# Designing an antibody against a CheW-like protein

Our target was a CheW-like domain-containing protein from Halioglobus sp., and the sequence may represent just one domain of it. The site combined its last helix and C-terminal tail with nearby strands and loops.

Target sequence: MTDETKLWCALIPCSRTETWAVPQNCLAEIVTLHTDALQPPAQIIWRERTVPVLDLGGEEGPEWQQPHRDAGLVAVFLGLRGDDCEYWAVAIRGDGLKVAPLVPAEVEDAPGQARDYATAAFTFHGQLCQVPDLDSFQKKIAVSSMVA

The binder was an antibody Fv, which began as: VH: DVQLQESGPSLVKPSQTLSLTCSVTGDSVTSGFWSWIRKFPGNRLEYMGYVDDDGDTSYNPSLKSRISITRDTSKNQYYLDLNSVTTEDTATYYCANFSRAYWGQGTLVTVSA VL: DIVLTQSPATLSVTPGNSVSLSCRASQSVRGYLHWYQQKSHESPRLLIKFANELLSGIPSRFSGSGSGTDFTLSINSVETEDFGMYFCQQTLELPFTFGGGTKLEIK

Folding the sequences together gives this model.
């Protein structure tokens, strides 16, 4: 062990400008969806469950679908809200998810660049990362997805 | 069999606070998301906001400085307070729970001097 | 706010004919688009959720299609009970918004 404990995070590119940094243990699975659709679906069937899919990229972001693979990726998160939203997912855009050890010497705090949804922001290897407020997102998704 | 019923005054004077009650039977206001929606003359619908199972609220930004949604779990009711009303707040007000596809009957509130 | 524009504002139809109602969003709502029916003196009734999922108990002559910004509600062989107002609603982002409605009326 080095003199500093490394913290392993998933770095999830969600749009052209927004990369999420979350602990690995927040994720249930990275799912490959085989499709010719250019944009992620609003929901998926995952392990016989209907799971809502959040997309931060919109029409102005990089394409979600990988053209020569006819596939797109979503990251499935463990839910924090029992019956209202057991699992939820986010569309992975750009070059895909990376898992990286956060080395404190390579992390620079960037609180002035935190998006409204984030509890913190930092740069790591030149990449601006957002630490999302996962409870707030799950609440939004639960409201958006609970139409009877 | 869930039922939502709006109650409150049908006439409110400008600058007053519009206060409505939604009484819920057949389900608990401690579970789920409980909304207020209004329909203006001319059939325009506006989502006003909700209170959730934690008692947390979310409001339409156009109303945020004037709106309050609260609940009383002992009475199984939730409430709308809209401050400083004008004639533009004349509408039919509905309480609703979207996850169960339940809407109240709606109550017309007229704001007039 | 995401603006939903419904067209036409009024649609006159003879029972037995088929119709399509349009809802256009000012920006993509992906699949978070829902359709309601409201008859005179009644509360809104959800017909279709997530663009194309027909609710239980809704007649199969109703269907929905579209994604992103362009959505269609179709009624195959309109019946007299179908006349009334139809609204689309988006729930992708707050504030949730509704379209201005389409009135379906007998010719």
């Amino acid at each position: 062990m080095t003199d500093e404990t490394k913290l392993w995070c998933a770095l999830i590119p969600c749009s052209r400008t927004e990369t999420w940094a979350v602990p690995q243990n927040c994720l249930a699975e990275i799912v490959t969806l085989h499709t010719d659709a250019l944009q992620p679906p609003a929901q998926i069937i995952w392990r016989e469950r209907t799971v809502p899919v959040l997309d931060l990229g919109g029409e102005e972001g990089p394409e979600w679908q990988q053209p020569h693979r006819d596939a797109g990726l979503v990251a499935v998160f463990l839910g924090l809200r029992g019956d209202d939203c057991e699992y939820w997912a986010v569309a992975i855009r750009g070059d895909g998810l990376k898992v990286a050890p956060l080395v404190p010497a390579e992390v620079e705090d960037a609180p002035g660049q935190a998006r409204d949804y984030a509890t913190a922001a930092f740069t790591f290897h030149g990449q601006l990362c957002q630490v999302p407020d996962l409870d707030s997102f799950q609440k939004k998704i639960a409201v958006s997805s609970m139409v009877a | 069999d869930v039922q939502l019923q709006e109650s409150g005054p049908s006439l409110v004077k400008p600058s007053q606070t519009l206060s409505l009650t939604c009484s819920v039977t057949g389900d608990s206001v401690t579970s789920g998301f409980w909304s207020w929606i209004r329909k203006f003359p001319g059939n325009r619908l506006e989502y006003m906001g909700y209170v959730d199972d934690d008692g947390d609220t979310s409001y339409n930004p156009s109303l945020k400085s004037r709106i309050s949604i609260t609940r009383d779990t002992s009475k199984n009711q939730y409430y709308l307070d809209l401050n400083s009303v004008t004639t533009e707040d004349t509408a039919t007000y509905y309480c609703a729970n979207f996850s169960r596809a339940y809407w109240g009957q709606g109550t017309l509130v007229t704001v007039s001097a | 706010d995401i603006v939903l524009t419904q067209s036409p504002a009024t649609l006159s139809v003879t029972p037995g004919n088929s119709v399509s109602l349009s809802c256009r969003a000012s920006q993509s709502v992906r699949g978070y688009l829902h359709w309601y029916q409201q008859k005179s003196h009644e509360s809104p009734r959800l017909l279709i959720k997530f663009a194309n999922e027909l609710l239980s108990g809704i007649p199969s002559r109703f269907s929905g299609s579209g994604s992103g910004t362009d959505f269609t509600l179709s009624i195959n062989s309109v019946e007299t009970e179908d006349f009334g107002m139809y609204f689309c609603q988006q729930t992708l982002e707050l504030p949730f918004t509704f379209g201005g409605g389409t009135k379906l009326e007998i010719k």

Every structure and binding outcome here was computed rather than measured. Numbering runs sequentially along each chain. Binder residues carry the prefix VH or VL, and unprefixed residues belong to the target.

In the starting model, VH D52 and VH D56 formed salt bridges with target K139, and VH D54 with R81. Both chains gathered around the stretch from V143 to A148, while VL R30 reached the backbone of P40, P41 and V53. A script chose the mutations, applying each round to the running best.

## Round 1: VH F98L

So here was the deal with VH F98L: it was predicted to bind better, and it became the running best. In CDR-H3, phenylalanine had made a backbone hydrogen bond with target A148, whereas leucine lay against M146 and V147. A smaller, more flexible hydrophobic side chain may have fitted more comfortably beside the tail.

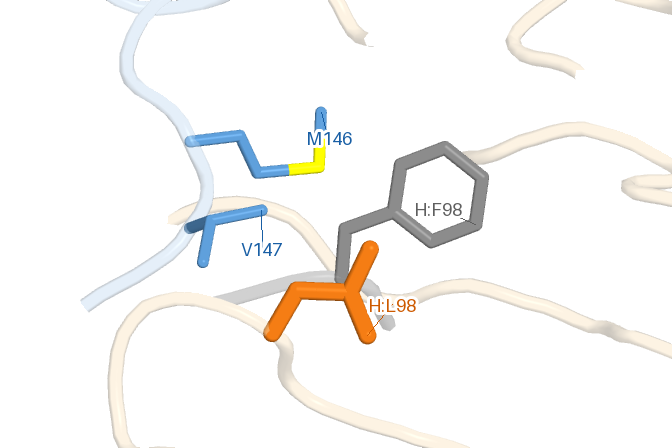
VH F98L beside target M146 and V147, with the old side chain gray, the new one orange and target residues blue. In every panel, a dashed line is a polar contact in that particular model; the text counts only contacts that most of the models share.

## Round 2: VH A101N

It seemed that VH A101N left predicted affinity lower, so alanine stayed. Neither residue at this CDR-H3 position touched the target consistently, suggesting an indirect effect. VH R100 gained a salt bridge with D84, but packing on M146, V147 and A148 thinned, and VH D54 approached the like charge of D135.

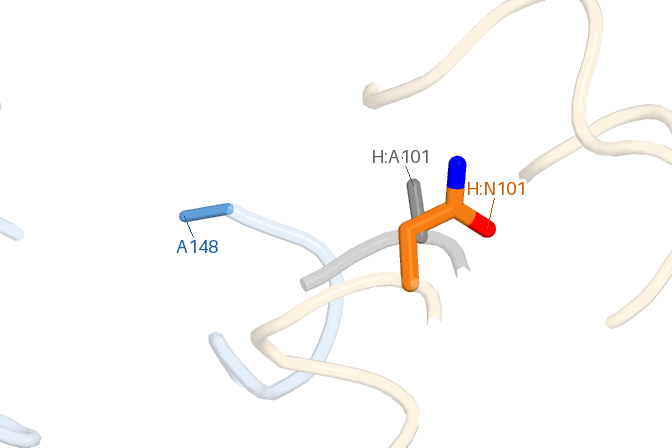
VH A101N, shown with target A148.

## Round 3: VH F33Y

VH F33Y was modelled as likely on par with the running best and was not kept. The CDR-H1 ring still met V143 and M146 but no longer A142, and VH D53 lost a salt bridge with R81. The added hydroxyl apparently offered little to this nonpolar patch.

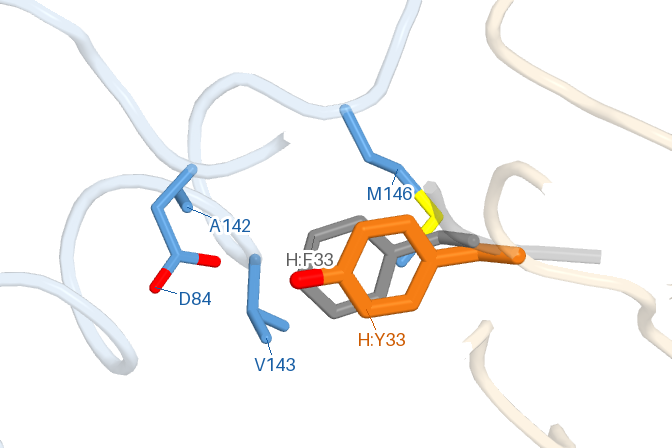
VH F33Y with target D84, A142, V143 and M146.

## Round 4: VL F96S

Predicted binding after VL F96S was weaker, and the mutation was dropped. The CDR-L3 phenylalanine had rested on V143 and M146. With the small, polar serine, the complex could not be modelled reliably, so there were no new contacts to explain the result.

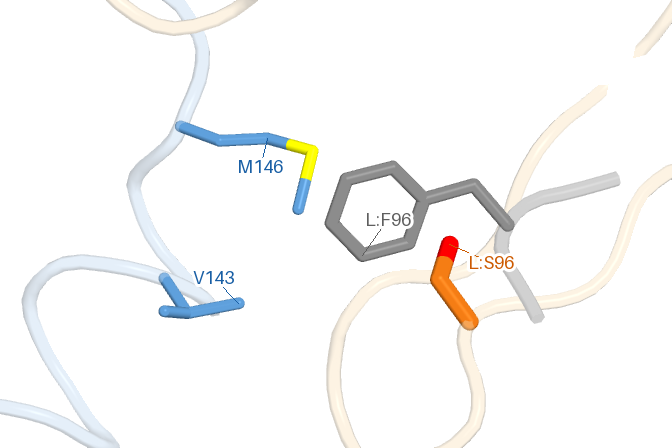
VL F96S with target V143 and M146.

## Round 5: VL H34D

VL H34D sent computed binding far down against the running best, so histidine remained. This CDR-L1 residue had sat against V147, and the variant gave no trustworthy pose. A negative charge beside a nonpolar valine may have been costly, since carboxylates resist losing their surrounding water.

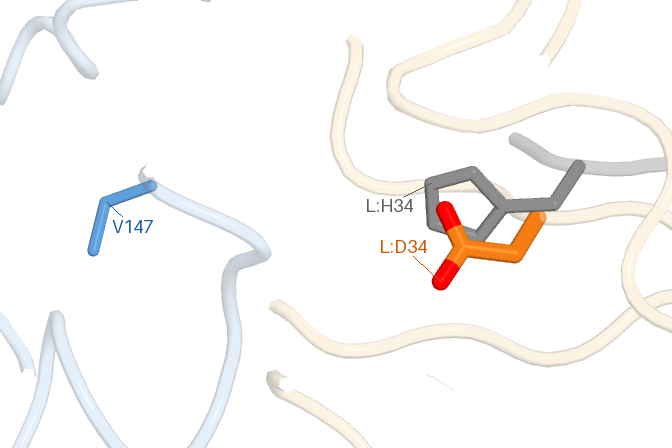
VL H34D near target V147.

## Round 6: VH S99K and VL Y32F

Here was the call for VH S99K with VL Y32F: predicted binding was far up, and both were carried forward. In CDR-H3, serine's backbone hydrogen bond with M146 gave way to lysine's bonds to the backbone of S145 and A148. In CDR-L1, removing the tyrosine hydroxyl cost a hydrogen bond to the V53 backbone, but the ring kept A42 and S144 and added the hydrophobic I141. VL F50 and VL E53 also picked up target T50. Because the mutations came together, neither could take the credit alone.

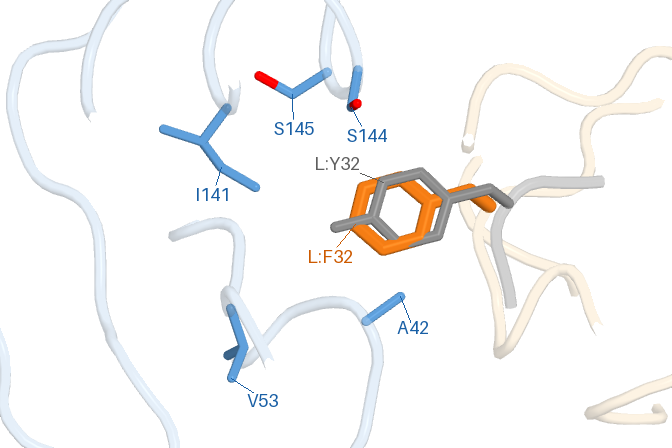
VL Y32F among target A42, V53, I141, S144 and S145.

## Round 7: VL F50W

The VL F50W variant was predicted to bind worse and was set aside. In CDR-L2, phenylalanine had spanned A42, Q43, T50, S145 and V147. Tryptophan lost T50 and V147, and VL F32 lost I141. The larger ring probably fitted less well between the target's strands and its C-terminal end.

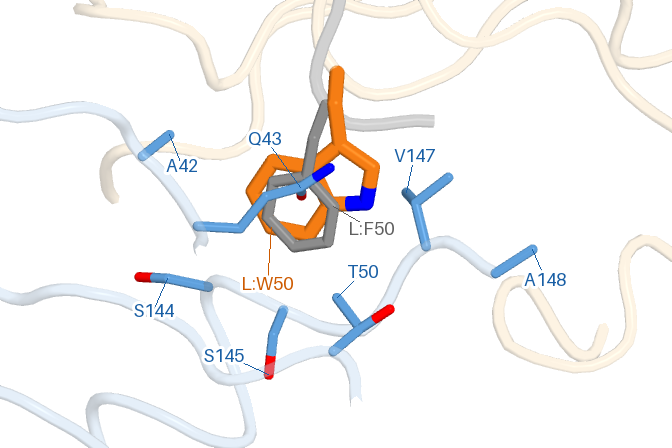
VL F50W with target residues including A42, Q43, T50, S145 and V147.

## Round 8: VL F50A

VL F50A appeared to leave modelled affinity far lower, and the running best stood. Of the broad surface phenylalanine had covered, alanine only grazed Q43. VH L98 and VH K99 also lost their backbone hydrogen bonds with A148. A methyl group was presumably too small to fill the space.

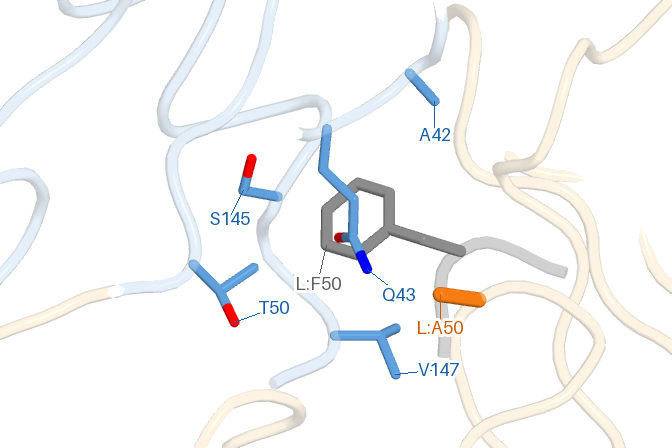
VL F50A with target A42, Q43, T50, S145 and V147.

## Round 9: VH L98Y

With VH L98Y, the binder was computed as likely looser than the running best, so leucine stayed. By now, leucine touched M146 and made a backbone hydrogen bond with A148. Tyrosine kept only M146, and VL K49 also lost its hold on A148. The bulky ring may have unsettled the end of the tail.

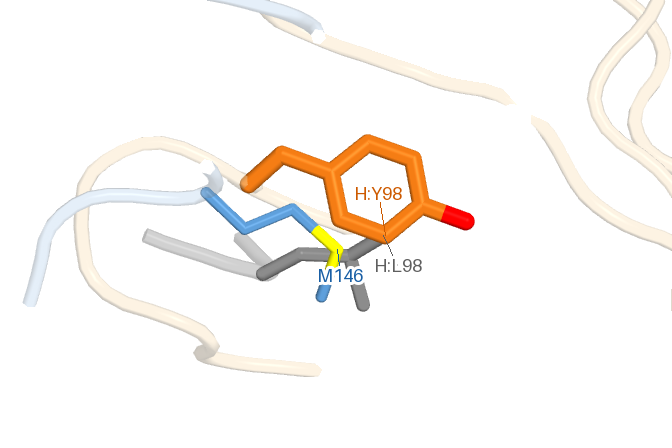
VH L98Y beside target M146.

## Round 10: VH L98F

Expected binding after VH L98F, a return to the starting residue, was far weaker, and it was not kept. Phenylalanine touched M146 and added V147, but both this position and VH K99 lost their backbone bonds with A148. Together with rounds 1 and 9, this suggested that leucine's shape mattered more than simply reaching V147.

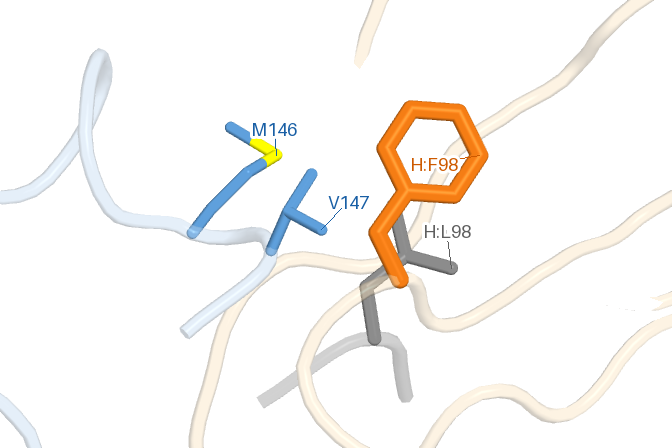
VH L98F beside target M146 and V147.

## Round 11: VL F50R

VL F50R took predicted binding far below the running best and was discarded. Arginine touched Q43 and hydrogen-bonded to it and to the backbone of V147 and A148, but gave up the ring's packing on A42, T50, S145 and V147. New polar bonds, which compete with water, apparently could not replace a well-fitted aromatic face.

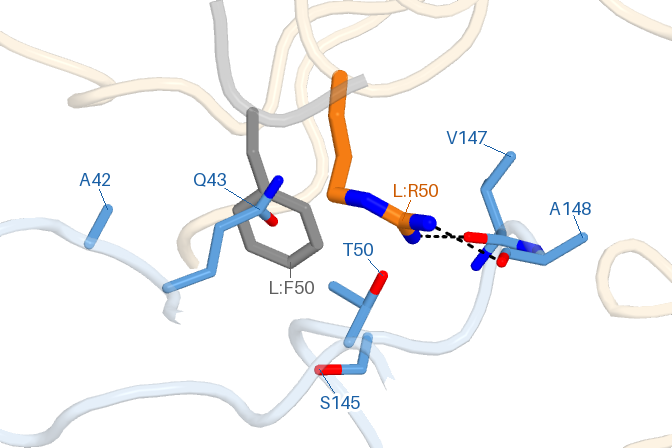
VL F50R with target A42, Q43, T50, S145, V147 and A148.

## Round 12: VL F32T and VL F50S

The call for VL F32T with VL F50S was that computed binding fell sharply, so both rings stayed. Threonine merely brushed S144, losing A42 and I141, while serine made only glancing contact with Q43. Small polar residues probably left this surface poorly covered. Round 8 had shown a large predicted loss from shrinking VL F50 alone, so the share due to VL F32T was unclear.

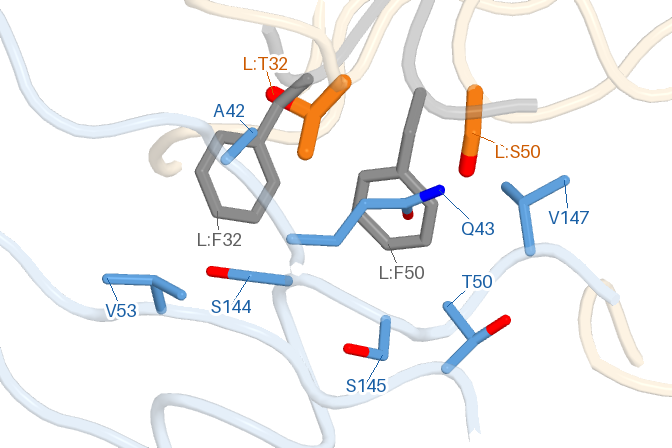
VL F32T and VL F50S with target residues including A42, Q43, T50, S144 and V147.

## Round 13: VL F96N

As for VL F96N, it was predicted to bind better and became the running best. Phenylalanine had lain against V143 and M146, whereas asparagine scarcely reached M146. Framework residue VL L46 gained contact with A148, while VH K99 lost its backbone bond there. These contacts did not explain the gain, or why asparagine fared differently from serine, which had been tried in an earlier design.

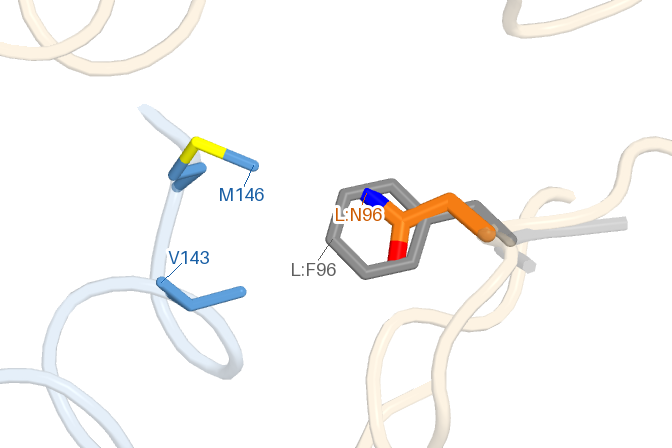
VL F96N with target V143 and M146.

## Round 14: VH F33L

It seemed that VH F33L left predicted affinity about where it was, and phenylalanine was retained. Leucine covered the same A142, V143 and M146, although VH Y50 lost M146 and VL L92 lost a hydrogen bond to S144. This position appeared to need hydrophobic bulk more than an aromatic ring as such.

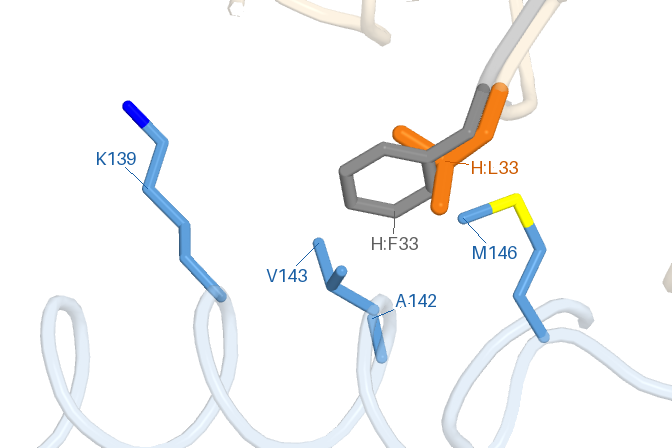
VH F33L with target K139, A142, V143 and M146.

## Round 15: VH K99R and VL F32R

VH K99R with VL F32R was modelled as likely far looser than the running best, and neither was kept. The lysine had by then only skimmed D84 and the stretch from S145 to A148, while the phenylalanine sat on A42, I141 and S144. No dependable pose emerged for the variant. Putting a charge on that largely nonpolar patch was a plausible cost, but the two effects could not be separated.

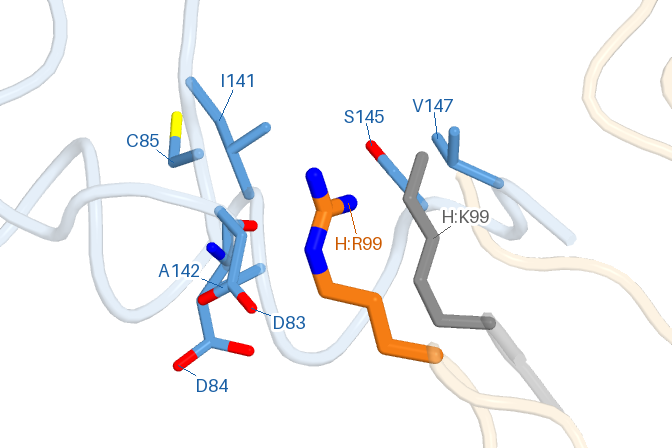
VH K99R with target residues including D83, D84, S145 and V147.

## What this target wanted from a binder

The overall best came from round 13. It carried VH F98L, VH S99K, VL Y32F and VL F96N, and was predicted to bind far better than the start, with a confidently modelled interface.

Final sequence: VH: DVQLQESGPSLVKPSQTLSLTCSVTGDSVTSGFWSWIRKFPGNRLEYMGYVDDDGDTSYNPSLKSRISITRDTSKNQYYLDLNSVTTEDTATYYCANLKRAYWGQGTLVTVSA VL: DIVLTQSPATLSVTPGNSVSLSCRASQSVRGFLHWYQQKSHESPRLLIKFANELLSGIPSRFSGSGSGTDFTLSINSVETEDFGMYFCQQTLELPNTFGGGTKLEIK

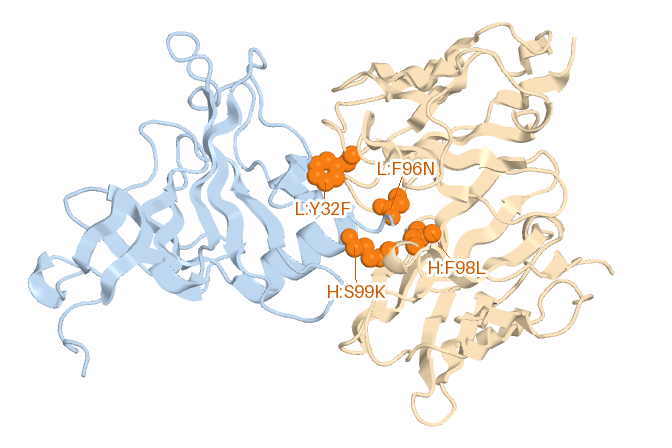
The final complex, with the target pale blue, the binder pale orange and side chains that differ from the start as orange spheres.

The predictions favored a closely fitted hydrophobic surface around the target's last helix and tail. The clearest preferences were VL F50, bridging the strands and the C-terminal end, and VH L98, whose backbone bonded to A148. VL H34 covered V147, and VH F33 met V143 and M146, where leucine or tyrosine served about equally. VL F32, on A42, I141 and S144, was favored jointly with VH K99. VL N96 was preferred for reasons the contacts left open.

Polar contacts, untested by direct mutation, completed the interface. VH D52, VH D54 and VH D56 paired with K139, VH D54 also with R81, and VH R100 with D84, while VL T91 and VL L92 hydrogen-bonded to S144.

The predictions argued against shrinking, enlarging or charging VL F50, replacing VH L98 with an aromatic ring, or swapping VL H34 for aspartate. They also disfavored VH A101N, VL F96S and both double mutations that removed the VL F32 ring. At this site, fitting the shape appeared to count for more than adding bulk or hydrogen bonds.